# Minibinder replacements against a DUF3037 protein

The target is a DUF3037 domain-containing protein from Burkholderiaceae.

Target sequence: MTVITHEKKTKFTACPPPEGRNPYSYSILRYVHDISTGEFVNVGIVIYSSKANYFEYNLRRSLGTISEIFPEIRVIAFKSLLRTVGRRLESIKSNFGSSLEPKGRSQSLEELLVETLPKDDSALIWANHGTGVSVNLDAVLSRLFDRYVAKYDRPKQRHGRTDEDVARNIKKNLEERHLLKFFEEKTIQGRSDDVKFDLAWKNGVWHCIEPLSFDLNAAENIRDKAHKCAGSIVGISDSPDKFKVYLVLAKPNRPELADAFERAMGILGNVSSTEIYAEDDQEALLDKLTQDISTHNQLRS

Starting binder sequence: MKVRLMGKIFELDEPKNLMDFMYILYGAATETLNLEVLELDDEGDYYRAFLMDSSGDEFSEIVEVLGEDDDN

Backbone model:
């Protein structure tokens, strides 16, 4: 079979999603604690679809764990502010229940939100402008609230293993084999980026151990962390130092995140200067390092 | 307009707005990556696409708008 093609450079054009999906816009209500430093927390979501005649919102009713992050916030003033915004959003929503407006609206979400925030020096802003399509806009509202707002409520009750926890375990295992003394800090510098490794050993090539915990709360966070790590290693690939990175990964504790973890390993496995090891099954890495260091020390005798 | 998504570079028509950008990325992700675009978020400093694979797993990726750098 022979295929003859005359390939033209083409640009991708708009491709509307399948019929039956409603486009929507969303925005995030953000509480800006310190405008000069940009410190903020997300406290609500609004979603709007002109085609579906749909407007819904979800706001926090209280600070919850946010008060531990920002202890100087006045609880009563914060709740009063959110009640005011909530009443204004409810007023907008009530216009969407009218039987006299069955057709799509011309207003943008930004236009609908113009008068929703108090005009005095309130700490609230509408941030991010997102868009999507869905058959189930209530499910989207719930997903967006969990994504941007509710995640603050989980870190204190459910702290997974950290990168520092993984690093501590690796150092303990290296010390039990009397290998830790051969490792040092090394910064690998590329043209546009650098990465510091706390545990590196050299025998002509830098062997860098990088602890990474994927014991995180959401699939999005797992994939973002993997992408950032992969990008960092690619970013130093033009370094004059020859190097190899040994990624030691902690798995997420939540079974529902196992597929996200597998995808993260796939992202990291595509990086040419890396090897991947599980934290709970790192014996192969330790054996390799034992052999390599022993062989190197004998040859330098 | 050139963007990088999941390490691949795409040439796109200039989008008119965020929804148009989302629809253009939808086509590119479907054809090249076998992924569905769920949302496109303008985070101010960068764009983020929320994606779903054929197994129904959801994740996100940064959409990097590339300048006139042709050294790559």
């Amino acid at each position: 079979m022979t295929v003859i093609t005359h390939e033209k450079k083409t640009k991708f054009t708009a491709c509307p999603p399948p019929e039956g999906r409603n486009p929507y816009s969303y925005s995030i209500l953000r509480y800006v604690h310190d405008i000069s430093t940009g410190e903020f927390v997300n406290v609500g979501i609004v979603i709007y679809s002109s085609k579906a005649n749909y407007f819904e919102y979800n706001l926090r009713r209280s600070l919850g764990t946010i008060s531990e992050i920002f202890p100087e916030i006045r609880v009563i003033a914060f709740k009063s502010l959110l009640r005011t915004v909530g009443r204004r959003l409810e007023s907008i929503k009530s216009n969407f229940g009218s039987s006299l407006e069955p057709k799509g609206r011309s207003q943008s979400l930004e236009e609908l939100l113009v008068e929703t925030l108090p005009k005095d020096d309130s700490a609230l802003i509408w941030a991010n402008h997102g868009t999507g399509v869905s058959v189930n806009l209530d499910a989207v509202l719930s997903r967006l609230f969990d994504r941007y707002v509710a995640k603050y409520d989980r870190p204190k009750q459910r702290h997974g293993r950290t990168d520092e926890d993984v690093a501590r375990n690796i150092k303990k295992n290296l010390e039990e084999r009397h290998l830790l003394k051969f490792f040092e800090e090394k910064t690998i510098q590329g043209r546009s980026d650098d990465v510091k490794f706390d545990l590196a050993w050299k025998n002509g090539v830098w062997h860098c151990i990088e602890p990474l915990s994927f014991d995180l709360n959401a699939a999005e966070n797992i994939r973002d962390k993997a992408h950032k790590c992969a990008g960092s290693i690619v970013g130093i690939s033009d370094s004059p130092d020859k190097f190899k990175v040994y990624l030691v990964l902690a798995k997420p504790n939540r079974p529902e995140l196992a597929d996200a973890f597998e995808r993260a390993m796939g992202i990291l496995g595509n990086v040419s200067s890396t090897e991947i090891y599980a934290e709970d099954d790192q014996e192969a890495l330790l054996d390799k390092l034992t052999q390599d260091i022993s062989t190197h020390n004998q040859l330098r005798s | 307009m050139k963007v990088r998504l999941m390490g691949k570079i795409f040439e796109l028509d200039e989008p008119k707005n965020l929804m148009d950008f989302m629809y253009i990325l939808y086509g590119a992700a479907t054809e090249t990556l076998n992924l569905e675009v769920l949302e496109l978020d303008d985070e101010g400093d960068y764009y983020r696409a929320f994606l779903m694979d054929s197994s129904g797993d959801e994740f996100s990726e940064i959409v990097e708008v590339l300048g006139e750098d042709d050294d790559n």

All structures and changes in binding described here are computed, not measured.

## D13E/T30S

The binder's loop residue Asp13 makes a backbone hydrogen bond with target Phe12 and rests against Thr13, while Thr30, in the first helix, has no lasting target contact. Predicted affinity is essentially unchanged, so the starting design remains the parent sequence. Glu13 keeps both interactions, as might be expected of a conservative replacement, and Ser30 adds none.

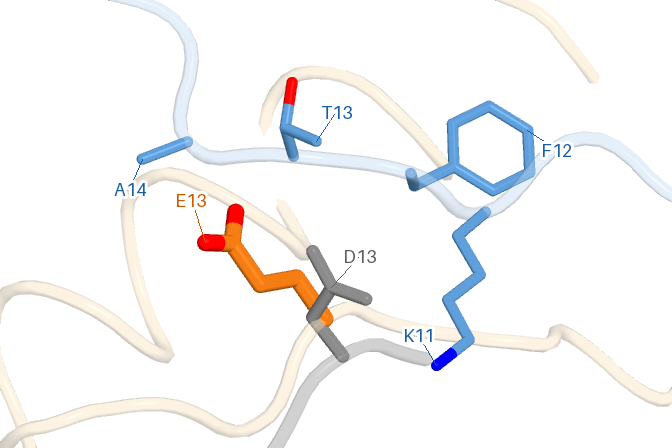
D13E beside target Lys11, Phe12, Thr13 and Ala14, with the old side chain gray, the new one orange and target residues blue. Each close-up shows one of several predicted models, with close polar atoms joined by dashes; a bond that most other predictions lack is treated as absent in the text.

## Y23R/Y26L

In the binder's first helix, Tyr23 lies against target Ala14, Pro17 and Val133 and shares a backbone hydrogen bond with Cys15. Binder Tyr26 only grazes target Pro18. The modelled interface deteriorates sharply, and the candidate is dropped. It cannot be placed reliably on the target. This proline-rich, largely nonpolar patch probably favors aromatic rings over a charged arginine, although either replacement could be responsible.

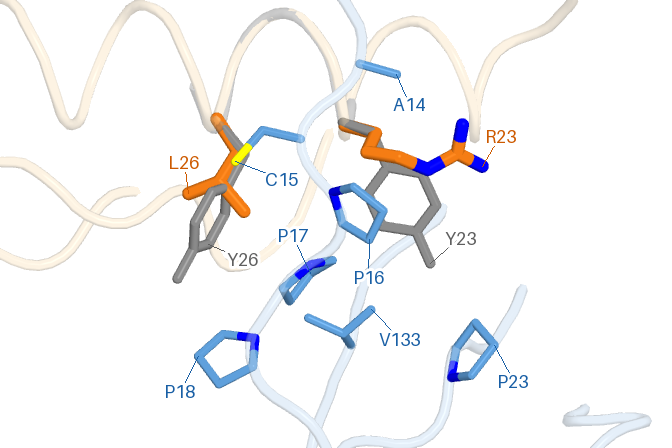
Y23R/Y26L, laid onto the parent's pose, near target Ala14, Cys15, Pro16, Pro17, Pro18, Pro23 and Val133.

## D20A/D57G

Binder Asp20, in the first helix, brushes target Ala14, and Asp57, in the fifth strand, makes no persistent contact. The candidate is about level by the score, and the parent sequence stays. Neither new residue engages the target, suggesting that these two carboxylates contribute little.

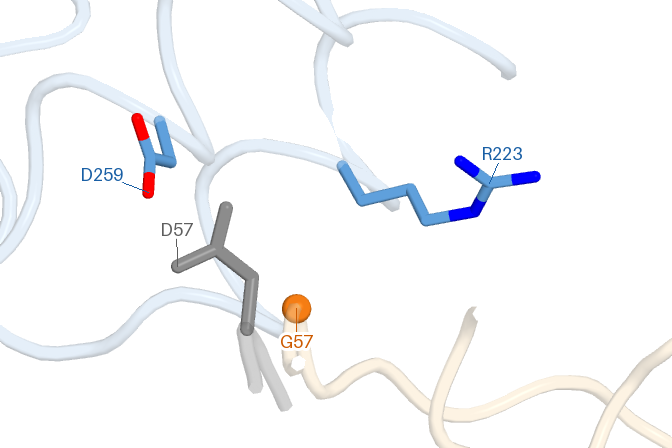
D57G, shown with target Arg223 and Asp259.

## L12F/D13N

Leu12, in the binder's second strand, sits against target Phe12, to which binder Asp13 is hydrogen-bonded through the backbone. Predicted affinity hardly moves, and neither replacement is kept. The new phenylalanine still meets target Phe12, but Asn13 loses the hydrogen bond, and binder Ile24 loses contact with target Phe12 and Thr13. A new backbone bond from binder Glu11 to target Thr10 may partly compensate.

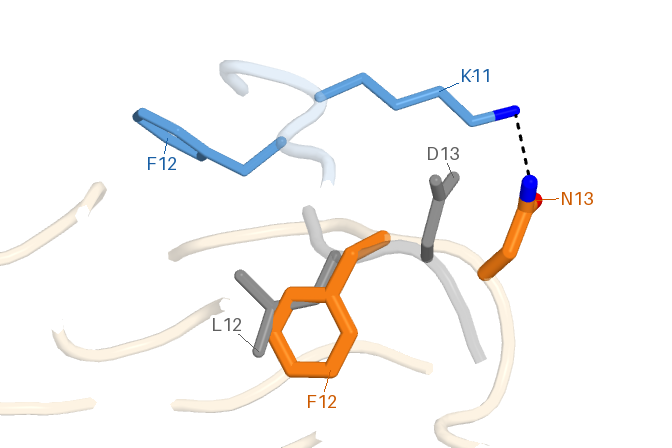
L12F/D13N near target Lys11 and Phe12, with the old binder laid onto the new pose.

## L40G

Leu40, in the binder's third strand, pairs through its backbone with target Thr131. This candidate is inferior by the score and is set aside. Gly40 preserves the pairing, though neighboring Asp41 loses its hydrogen bond to target Tyr26. Glycine is flexible and forms strands poorly, so it may loosen this edge of the binder.

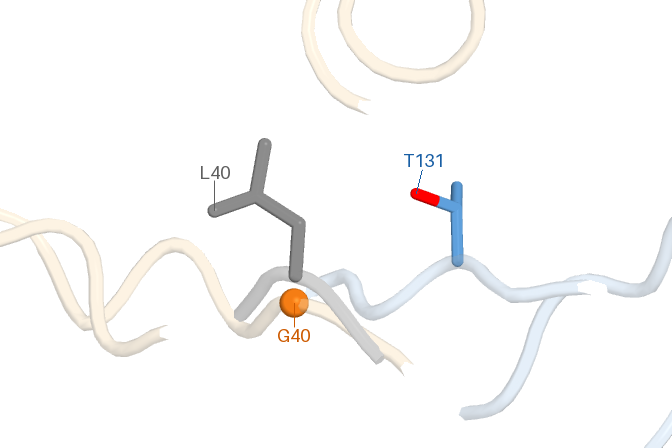
L40G beside target Thr131, with the old binder laid onto the new pose.

## M22L/D42N

Binder Met22, in the first helix, covers target Thr131, Gly132 and Val133, while Asp42, in the third strand, forms a backbone hydrogen bond with target His129. The modelled interface improves, and this candidate becomes the parent sequence.

Leu22 touches only Thr131 and Gly132, and Asn42 keeps the backbone bond. Target Val133 now meets binder Tyr26 instead of Tyr23. Binder Leu38 gains a backbone hydrogen bond to target Tyr24, while binder Asp41 loses its bond to target Tyr26. A less flexible leucine may seat the helix better, or removing a charge may help, but the two effects cannot be separated.

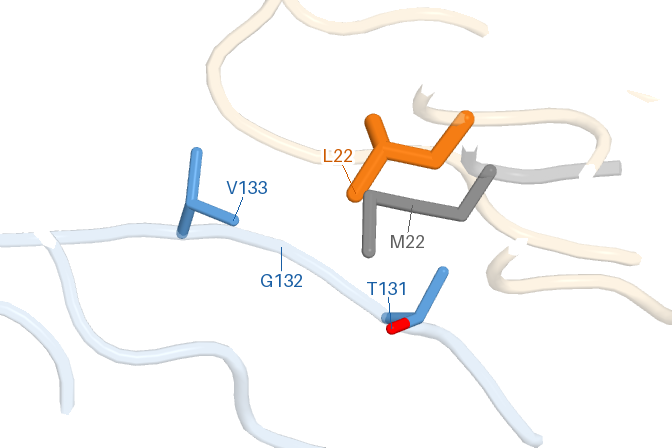
M22L against target Thr131, Gly132 and Val133.

## I24S

Ile24, in the binder's first helix, nestles against target Phe12, Thr13 and Ala14. With serine there, predicted affinity is lower, and the parent sequence stands. Ser24 hydrogen-bonds to the Ala14 backbone but gives up the packing. A polar bond apparently does not repay the loss of nonpolar surface here.

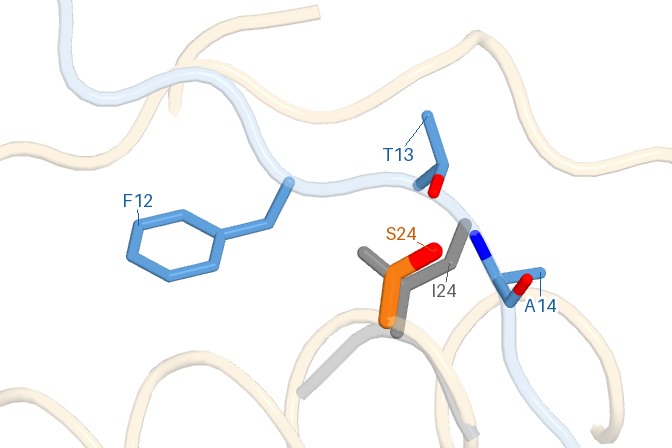
I24S near target Phe12, Thr13 and Ala14, with the old binder laid onto the new pose.

## D41R

In the parent sequence, Asp41 of the third strand touches target Tyr26 and hydrogen-bonds to target Tyr148. The modelled interface deteriorates, so the replacement is discarded. Arg41 bonds to and lies against Tyr148, but brings its positive charge close to target Arg30. Binder Leu38 and Glu39 also lose their bonds to target Tyr24. Repulsion and added bulk are plausible causes.

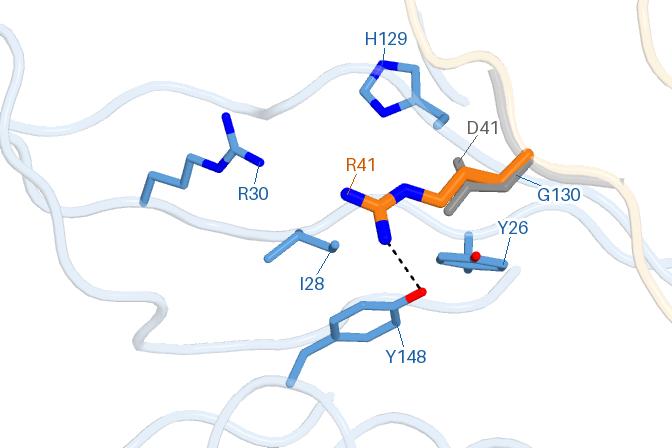
D41R among target Tyr26, Ile28, Arg30, His129, Gly130 and Tyr148, with the old binder laid onto the new pose.

## D41S

The same binder aspartate, between target Tyr26 and Tyr148, is now replaced by serine. Predicted affinity is higher, and D41S is carried forward. Ser41 and binder Glu39 both hydrogen-bond to target Tyr26, while the bonds to Tyr148 and Tyr24 disappear. A small, neutral side chain may fit this space more easily and leave Glu39 free to reach Tyr26.

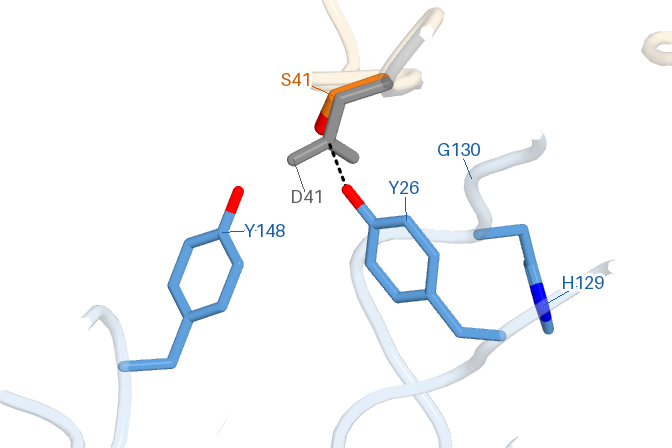
D41S near target Tyr26, His129, Gly130 and Tyr148, with the old binder laid onto the new pose.

## E36D/D57N

Glu36, in the binder's third strand, forms a salt bridge with target Arg21, whereas binder Asp57 has no stable partner on the target. The candidate is superior by the score and becomes the parent sequence. Asp36 retains the salt bridge, and Asn57 remains out of contact. A shorter acid might hold the bridge with less freedom of movement, but the contacts do not explain the gain or show which replacement supplies it.

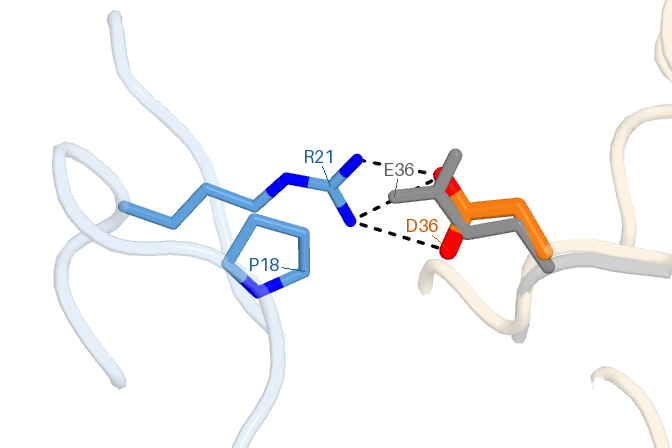
E36D beside target Pro18 and Arg21.

## E11D

Glu11, in the binder's second strand, leans on target Lys11 and makes a backbone hydrogen bond with target Phe12. The modelled interface is neither better nor worse, and the replacement is not adopted. Asp11 keeps both contacts, so the length of this acid seems unimportant.

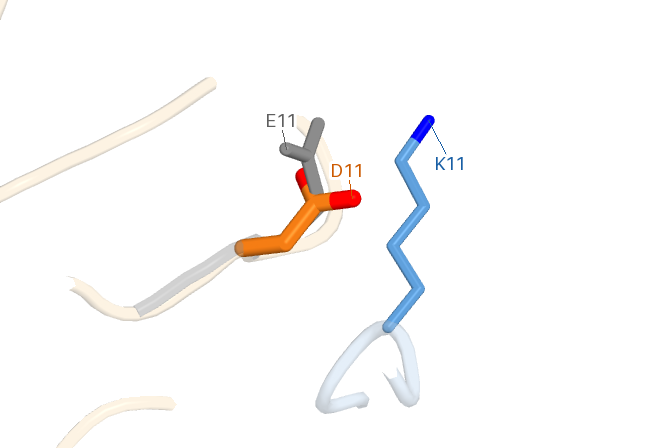
E11D next to target Lys11, with the old binder laid onto the new pose.

## S41E/E43K

In the current parent's model, binder Ser41 only lightly contacts target Tyr26, His129, Gly130 and Tyr148, and the loop residue Glu43 skims target Asn128 and Tyr148. Predicted affinity is lower for this candidate, which goes no further. Glu41 hydrogen-bonds to both tyrosines, but binder Glu39 loses its bond to target Tyr26, and Lys43 just reaches Asn128. This fits a preference for a small residue at 41, although the charge reversal at 43 may also matter.

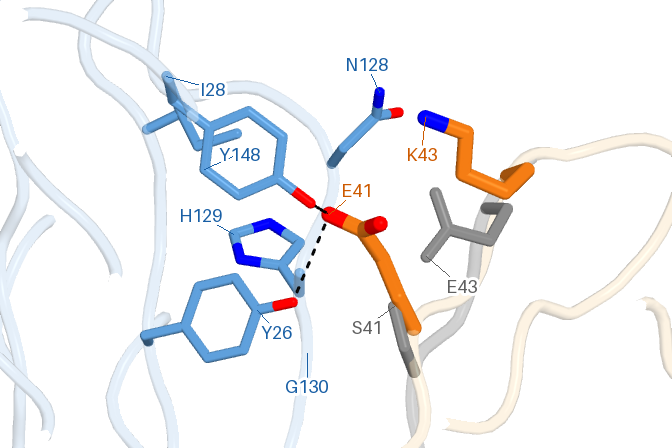
S41E/E43K near target Tyr26, Ile28, Asn128, His129, Gly130 and Tyr148.

## E39K

Glu39, in the binder's third strand, forms salt bridges with target Arg143 and Arg147, hydrogen-bonds to Tyr24 and Tyr26, and touches Gly132. The candidate is far inferior by the score, and the glutamate stays. Lys39 retains only packing against target Tyr26. A positive charge near two arginines is probably costly, and a new salt bridge from binder Glu58 to Arg143 does not make up for the lost network.

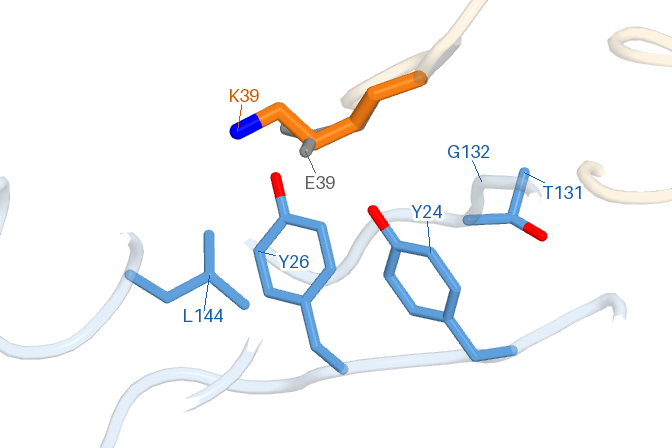
E39K among target Tyr24, Tyr26, Thr131, Gly132 and Leu144, with the old binder laid onto the new pose.

## E11D/I24V

Binder Glu11 contacts target Lys11 and Phe12, and binder Ile24 spans target Phe12, Thr13 and Ala14. Predicted affinity stays about the same, as it does for E11D alone, and the parent sequence is retained. Asp11 preserves its contacts, while Val24 loses Phe12 but still covers Thr13 and Ala14. Unlike serine, valine seems to supply enough nonpolar surface.

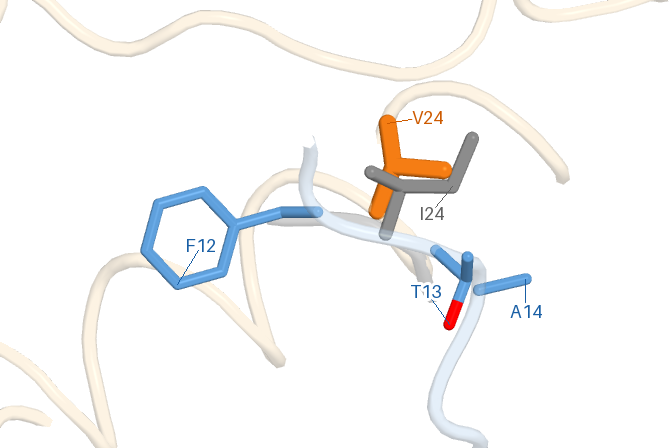
I24V against target Phe12, Thr13 and Ala14.

## L12W/G27V

Binder Leu12 rests on target Phe12, and Gly27, in the first helix, makes glancing contact with target Phe12 and Cys15. The score shows no real difference, so neither replacement is taken up. Trp12 stays on Phe12, and Val27 and binder Tyr23 now pack against Cys15. However, binder Glu11 and Asp13 lose their backbone bonds to Phe12, which may cancel the benefit of the extra packing.

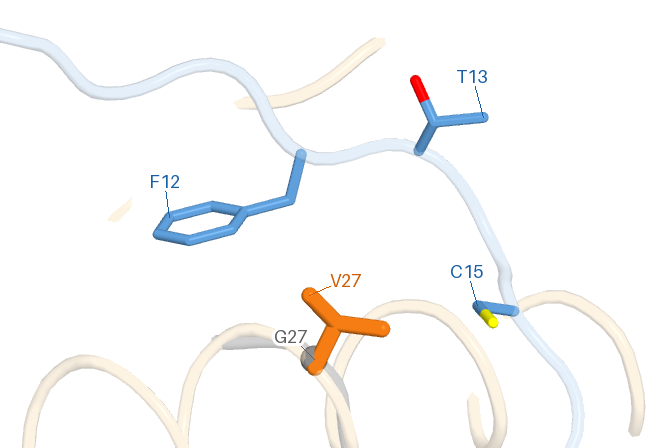
G27V near target Phe12, Thr13 and Cys15, with the old binder laid onto the new pose.

## The resulting design

The best design combines M22L/E36D/D41S/D42N/D57N. Its predicted affinity is much higher than that of the starting binder, and its interface is modelled with confidence.

Final binder sequence: MKVRLMGKIFELDEPKNLMDFLYILYGAATETLNLDVLELSNEGDYYRAFLMDSSGNEFSEIVEVLGEDDDN

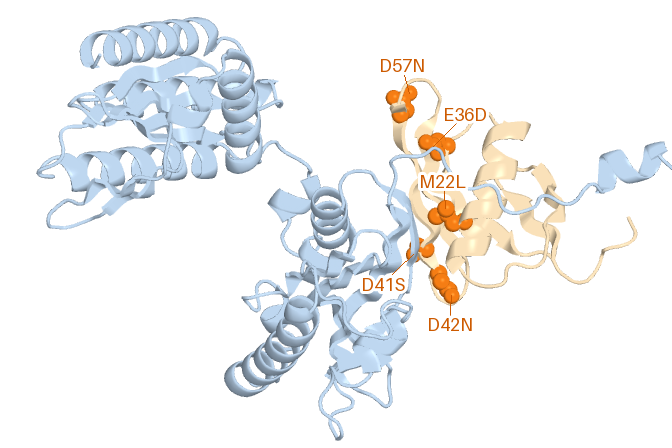
The final complex, with the target pale blue, the binder pale orange and side chains that differ from the start as orange spheres.

## What the target favors

The predictions favor a binder strand paired with the target's edge, through backbone bonds from binder residues 38, 40 and 42 to target Val133, Thr131 and His129. On that strand, they favor glutamate at 39, facing target Arg143, Arg147, Tyr24 and Tyr26, and a small, neutral residue at 41. An acid at 36 pairs with target Arg21. Lysine at 39, glycine at 40 and long, charged residues at 41 are disfavored.

On the binder's helix, the models favor nonpolar contact: leucine at 22 over target Thr131 and Gly132, tyrosines at 23 and 26 along the stretch from Ala14 to Pro18, and isoleucine or valine, rather than serine, at 24. Replacing both tyrosines with arginine and leucine carries a large predicted cost. Binder positions 11 to 13, around target Phe12, are more tolerant, but candidates with larger aromatic residues at 12 bring no predicted gain.